Reading the interface of a minibinder designed against RusA

The target is a RusA family crossover junction endodeoxyribonuclease.

Target sequence: MKQVIQGTCPSKSNCYRIGTKGLFKTAALTRYENMFYIQCNHYRNRNITDYFELHVDVFYPNQRADLDNSLKIVLDCLQKVKAIKNDNKCVKIVAQKFLDAKEPRIEFQLIEV

Starting minibinder: DEINEDIIEFIGEQYDDMREKIKGNGDDGMSKEEKREMVENFLLMVEEFIKWLKKNEEREKNQ

The predicted pose of the binder on its target:
């Protein structure tokens, strides 16, 4: 069953900024992570500890975006919502990039190996 | 589907984090504009939770 998360993953350059005391998350990344937590009903607290595969479709609005950056954000969000314990257990990623200006989103599932 | 107590706890954690950073407890490198953005992000998260609650009520009625 695929989980849907509405919204657009921020670009690589819009995830962190350098402040006087180190790296800080941007407002865009924080907003995406918070929305991810609230929407991730299927996988929140699933606590997958073994190896897994990520299968994800990313629907971008009108921008050329790096698919690999979105994958890193998704994996970080999956740890934050406690769907997975650690992203180093991800052994396979199947990802596709789509354009959908009306409904930017991701659709994904986790497959335990 | 149920009202997820984990979401409420998560919102509380984000409130606590926002409050600590606005007070300047810890590394204080945030501008006034950055502090305002933190408050705005918190409020948007609460709005999304309200939308989530409304969708959950509609699903339960349609089951």
């Amino acid at each position: 069953m695929k989980q849907v998360i509405q919204g657009t993953c921020p670009s690589k350059s819009n995830c962190y900024r350098i402040g006087t005391k180190g790296l800080f998350k941007t407002a865009a990344l924080t907003r995406y992570e918070n929305m991810f937590y609230i929407q991730c009903n299927h996988y929140r607290n699933r606590n997958i500890t073994d190896y897994f595969e990520l299968h994800v479709d990313v629907f971008y609005p009108n921008q050329r975006a790096d698919l690999d950056n979105s994958l890193k954000i998704v994996l970080d969000c999956l740890q934050k919502v406690k769907a997975i314990k650690n992203d180093n257990k991800c052994v396979k990623i199947v990802a596709q990039k789509f354009l959908d200006a009306k409904e930017p989103r991701i659709e994904f599932q986790l497959i335990e190996v | 589907d149920e009202i997820n107590e984990d979401i409420i706890e998560f919102i509380g954690e984000q409130y606590d984090d926002m409050r600590e950073k606005i007070k300047g407890n810890g590394d204080d490198g945030m501008s006034k504009e950055e502090k305002r953005e933190m408050v705005e992000n918190f409020l948007l998260m609460v709005e999304e939770f309200i939308k989530w609650l409304k969708k959950n009520e509609e699903r339960e009625k349609n089951q």

None of these binders has been made or assayed, so every structure and binding effect is a computed prediction.

What does F10L/Q14L do to the starting design, our first parent? In the binder's first helix, F10 packs against target N34 and Y37, while Q14 grazes N34. The variant underperforms badly in silico, and no reliable binding mode emerges. Leucine may be a poor stand-in for a broad aromatic ring here, though either substitution could be responsible.

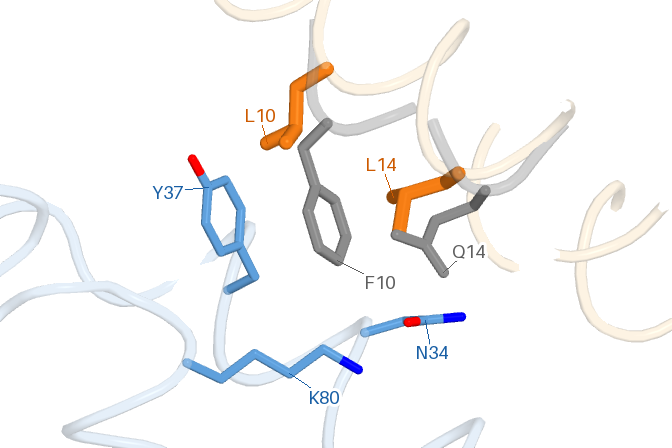
F10L/Q14L laid onto the parent's pose near target N34, Y37 and K80, with old side chains gray, new ones orange and target residues blue. In every panel, a dashed line is a polar contact in that particular model; a bond that most other predictions lack is treated as absent in the text.

How does D27V/L44N fare? Binder D27, in the loop between the helices, has no lasting target contact, and L44, in the second helix, brushes target R31 and M35. The pair is expected to reduce affinity. Its placement on the target is too uncertain to reveal why, and we keep the parent.

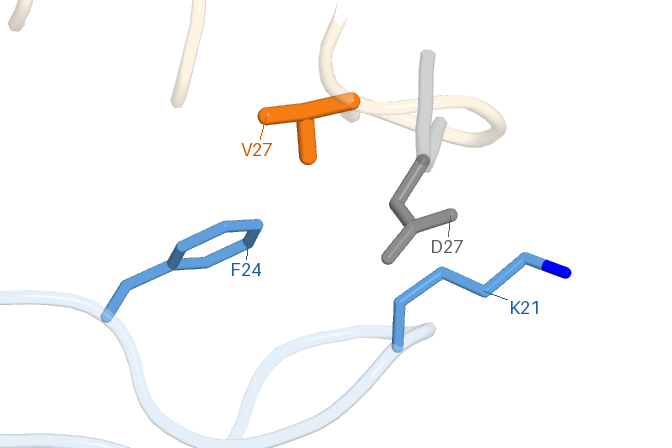
D27V, with target K21 and F24.

What about adding a hydroxyl with F49Y? Binder F49, in the second helix, just reaches target I38. Predicted affinity is essentially unchanged. Tyrosine makes the same glancing contact, apparently finding no use for its hydroxyl, and is not retained.

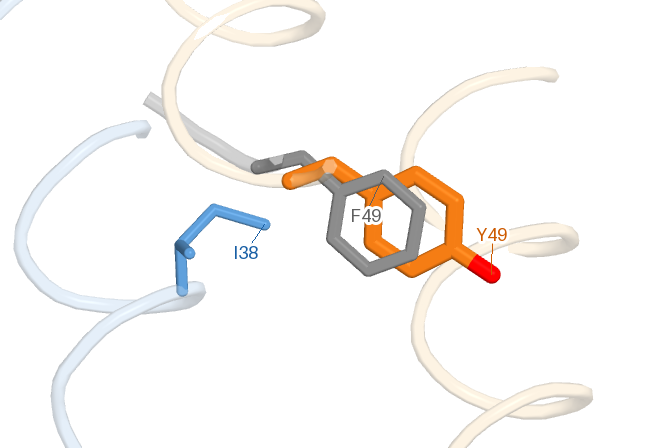
F49Y, with target I38.

Does G29A matter in the binder's loop? The glycine lightly touches target T20. The variant performs much like the parent in silico. Alanine makes no steady contact, while neighboring binder D28 now rests against target K21, perhaps an even trade. Glycine stays.

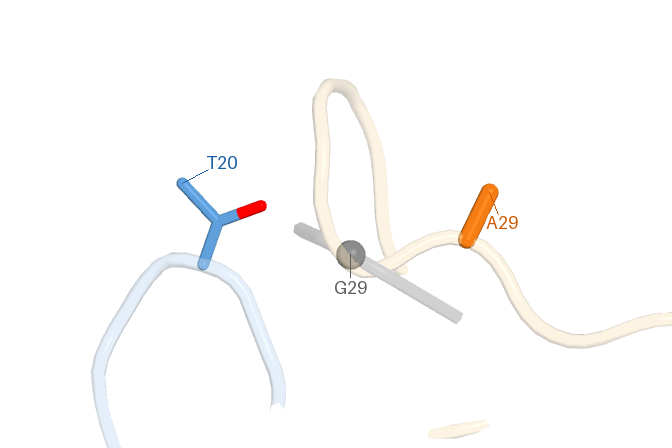
G29A, with target T20.

What happens with F10Y/L44D? Binder F10 lies against target N34 and Y37, and L44 skims target R31 and M35. Together the substitutions are predicted to stabilize the complex, making this the new parent. Y10 preserves the ring's packing, hydrogen-bonds to N34 and reaches target K80. D44 packs against R31 and forms a salt bridge with it. Both plausibly suit this polar surface, one adding a hydrogen bond and the other an opposite charge, but their contributions cannot be separated.

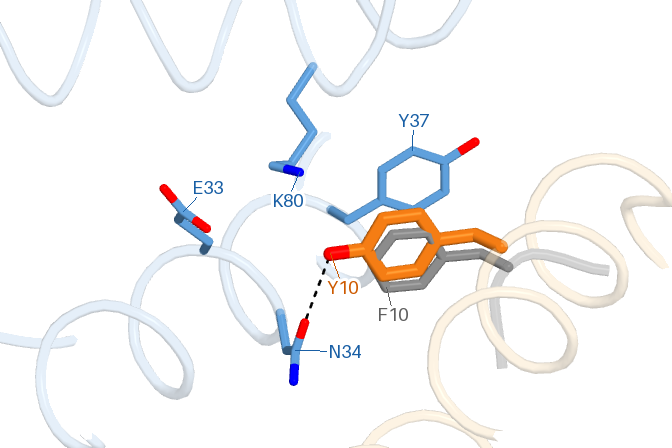
F10Y, with target E33, N34, Y37 and K80.

What comes of putting a ring in the loop with D28Y? Binder D28 makes only passing contact with target G19, T20, K21 and F24. The variant outperforms the parent in silico and replaces it. Y28 settles against F24, probably offering that ring a better packing surface than a short, charged aspartate can.

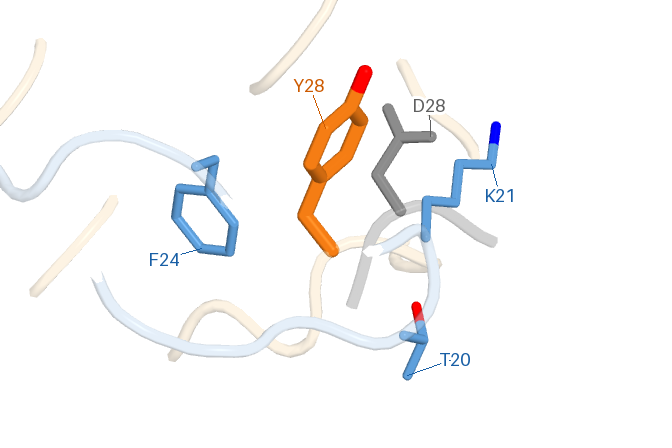
D28Y, with target T20, K21 and F24.

Does lengthening an acid with D17E make a difference? Binder D17 sits in the first helix without a regular target partner. No real change in affinity is expected. Glutamate keeps the charge and finds no partner either, so the parent stands.

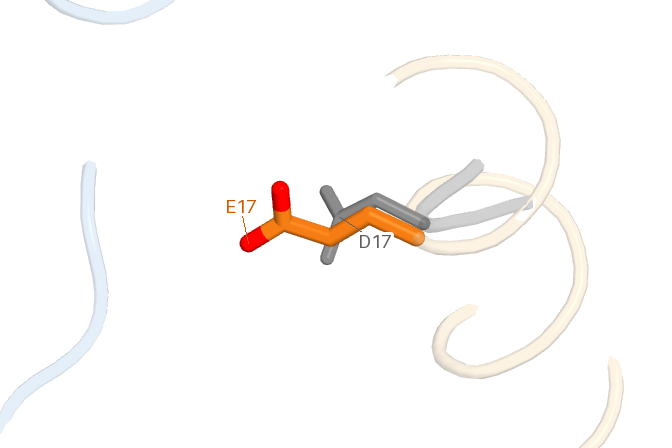
D17E, with no target residue close enough to draw.

How does the loop respond to G29Y? In the current parent, the backbone of binder G29 hydrogen-bonds to target R17. The complex is predicted to be about as stable as before. Y29 only grazes R17, and binder M30 loses its packing on target F24. The contacts do not explain why these losses cost so little, and the substitution is set aside.

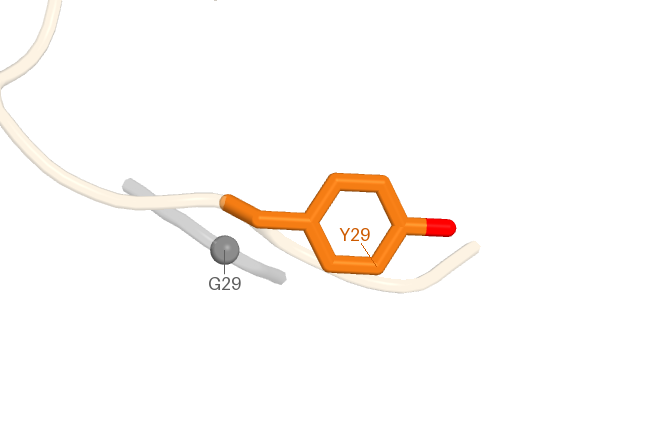
G29Y, with no target residue close enough to draw.

What does I7Q/E34D bring? Binder I7, in the first helix, packs against target R44, and binder E34, in the second, forms a salt bridge with target R17. The variant roughly ties the parent in silico and is not adopted. Q7 packs against target I38 and R44 and hydrogen-bonds to the I38 backbone, while the shorter D34 retains the salt bridge. Binder M30 slips off target F24, so gains and losses may cancel.

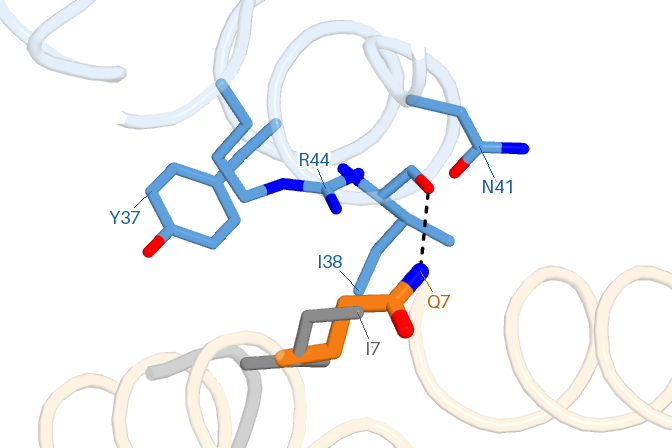
I7Q, with target Y37, I38, N41 and R44.

And removing a loop charge with D27Q? Binder D27 now hydrogen-bonds through its backbone to target T20. Expected affinity hardly moves. Glutamine preserves that bond, which needs no particular side chain, and adds packing on target K21 without evident benefit. We keep aspartate.

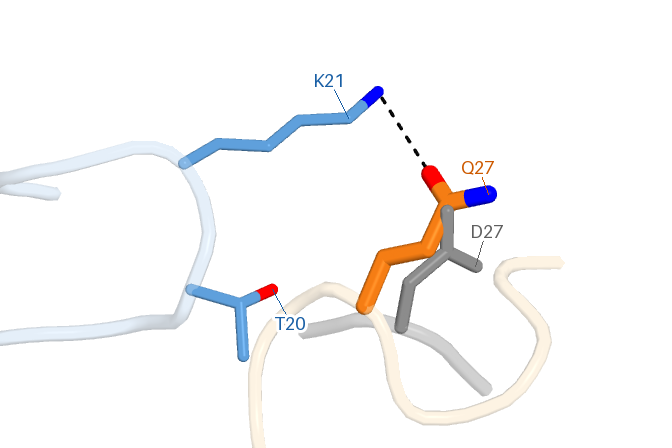
D27Q, with target T20 and K21.

What is the effect of I3Q, near the beginning of the first helix? Binder I3 has no persistent contact with the target. The substitution is expected to enhance affinity and is carried forward. Q3 packs against target N41 and hydrogen-bonds to target R44. The likely reason is that its longer side chain ends in an amide, which can accept a hydrogen bond from arginine as isoleucine cannot.

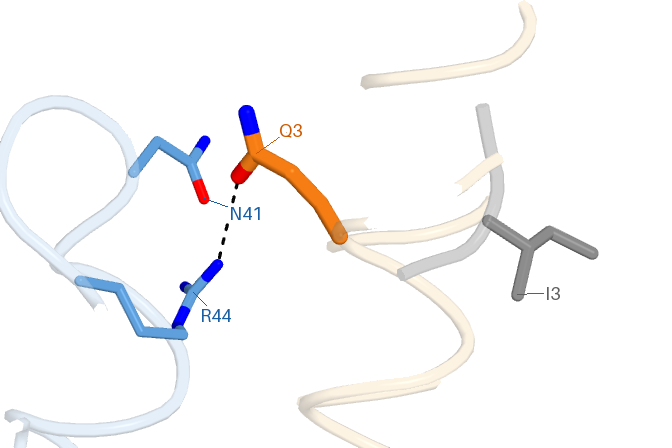
I3Q, with the old binder laid onto the new pose beside target N41 and R44.

Where does I7L/Y10D lead? Binder I7 rests on target I38 and R44, while Y10 hydrogen-bonds to target N34 and packs against N34, Y37 and K80. This variant is predicted to destabilize the complex severely and is dropped. No dependable pose remains. As with F10L/Q14L, a large loss accompanies removal of the ring at position 10, which suggests that it anchors the helix, although neither variant isolates that change.

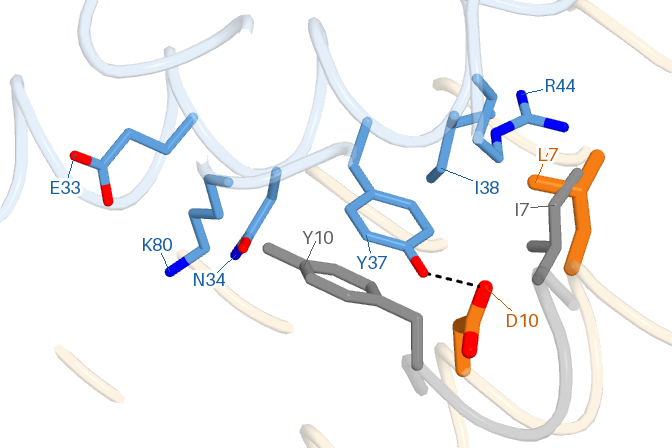
I7L/Y10D, with target E33, N34, Y37, I38, R44 and K80.

Does R59K register? Binder R59, late in the second helix, has no sustained target contact. In silico, variant and parent come out about level. Lysine keeps the positive charge and is equally unengaged, so nothing is carried forward.

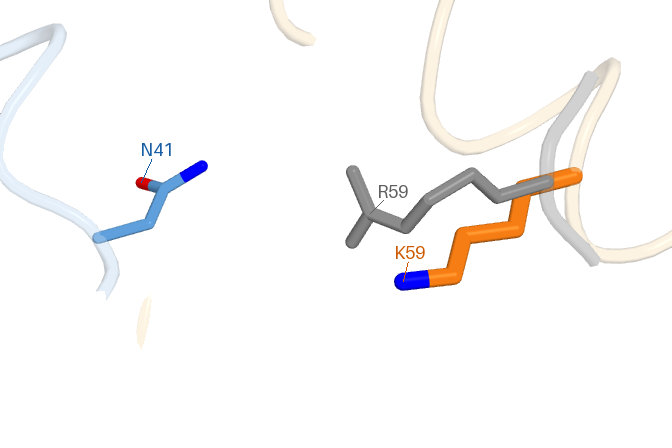
R59K, with target N41.

What follows from M30Y/F49I? Binder M30 packs against target F24 from the loop, and F49 sits at the edge of target I38. Affinity is expected to stay about the same, so the parent remains. The pose does shift, with Y30 lying against target K21 and F24, and I49 against I38. Binder D6 gains a salt bridge to target R44, which binder I7 leaves. Binder E34 trades its salt bridge with target R17 for a hydrogen bond to the target T20 backbone, and binder E37 leaves target A27. The rearrangement seems to give up as much as it gains.

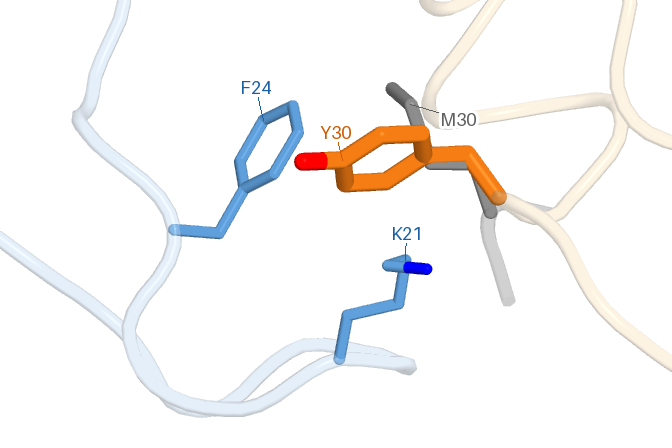
M30Y, with the old binder laid onto the new pose beside target K21 and F24.

How about I7H/M30I? Binder I7 packs against target I38 and R44, and M30 against target F24. A large reduction in affinity is expected, and the pair is discarded. Yet H7 packs on I38 and hydrogen-bonds to its backbone and to R44, I30 still meets F24, and binder I11 gains contact with I38. These contacts do not account for the loss, a reminder that extra hydrogen bonds need not mean a better design.

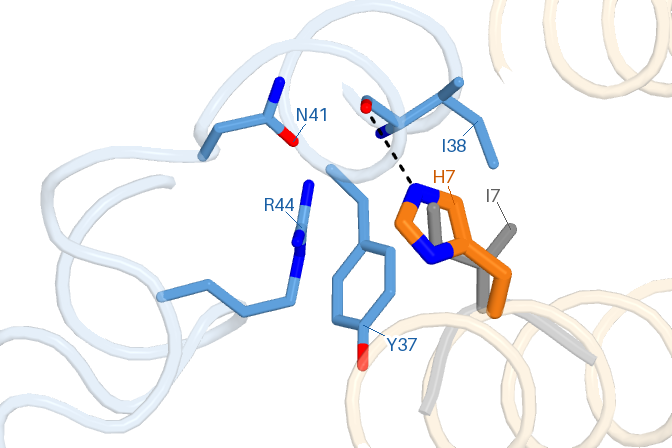
I7H, with target Y37, I38, N41 and R44.

What does G12K/N41A change? Binder G12, in the first helix, has no steady target contact. Binder N41, in the second, hydrogen-bonds to the backbone of target A27 and packs against target R31. The pair is predicted to stabilize the complex and becomes the parent. K12 remains unengaged, and A41 keeps only the R31 packing. Binder D6 gains packing and a hydrogen bond with target Y37, and Y28 forms a backbone-to-backbone hydrogen bond with target T20. Binder E37 and D44 lose packing on target A27 and R31, respectively. Both new residues favor helices more than the old ones, and the small alanine may let the binder reseat, but neither can be credited alone.

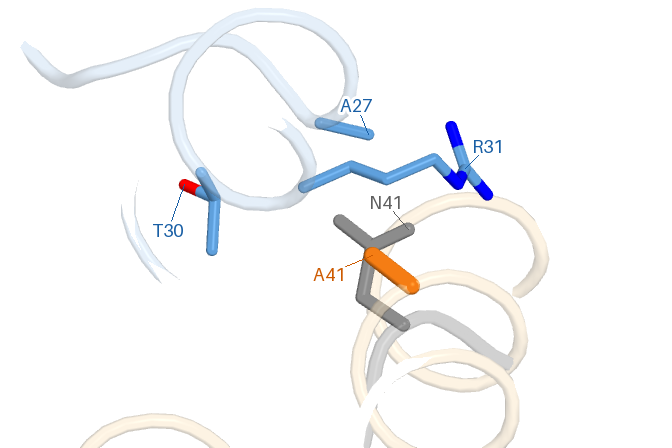
N41A, with target A27, T30 and R31.

What is the result of Y28E/M30L? Binder Y28 packs against target K21 and F24 and shares a backbone hydrogen bond with target T20, while M30 also rests on F24. The variant performs comparably to the parent in silico and is not kept. E28 merely grazes K21, but L30 holds on to F24. Binder D27 and G29 lose their backbone bonds to target T20 and R17, and binder D6 loses packing on target Y37. Meanwhile, binder E34 gains hydrogen bonds to T20, and Q3 packs against target N41. These gains may compensate, suggesting that the ring at 28 is useful but replaceable.

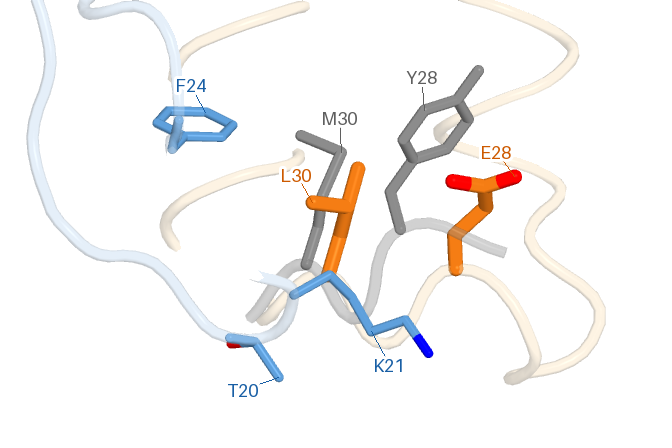
Y28E/M30L, with the old binder laid onto the new pose beside target T20, K21 and F24.

The best design overall carries I3Q/F10Y/G12K/D28Y/N41A/L44D. It far outperforms the starting design in silico, and its interface is predicted with confidence.

Final minibinder: DEQNEDIIEYIKEQYDDMREKIKGNGDYGMSKEEKREMVEAFLDMVEEFIKWLKKNEEREKNQ

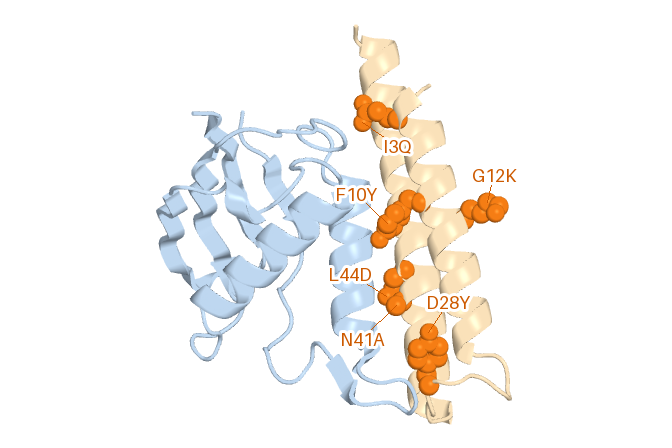
The whole final complex, with the target pale blue, the binder pale orange and side chains that differ from the start shown as orange spheres.

So what does this target want? Along the binder's first helix, the predictions favor an aromatic ring at 10, with tyrosine in the best design, against target N34 and Y37. They also favor polar partners at 3 and 6, where glutamine meets target R44 and aspartate meets target Y37 and N45. In the loop, tyrosine at 28 and a hydrophobic residue at 30 cover target F24, while the backbone bonds to target R17, T20 and K21.

On the second helix, the best model places acids at 34 and 44 opposite target R17 and R31, with a small alanine at 41. Binder M45, E48 and W52 surround target I38, and the latter two hydrogen-bond to target Q39 and N41, respectively, though none of these binder positions was varied. Conservative changes at binder positions 17, 49 and 59 offer little. The predictions argue against removing the ring at 10 and against the combinations D27V/L44N and I7H/M30I.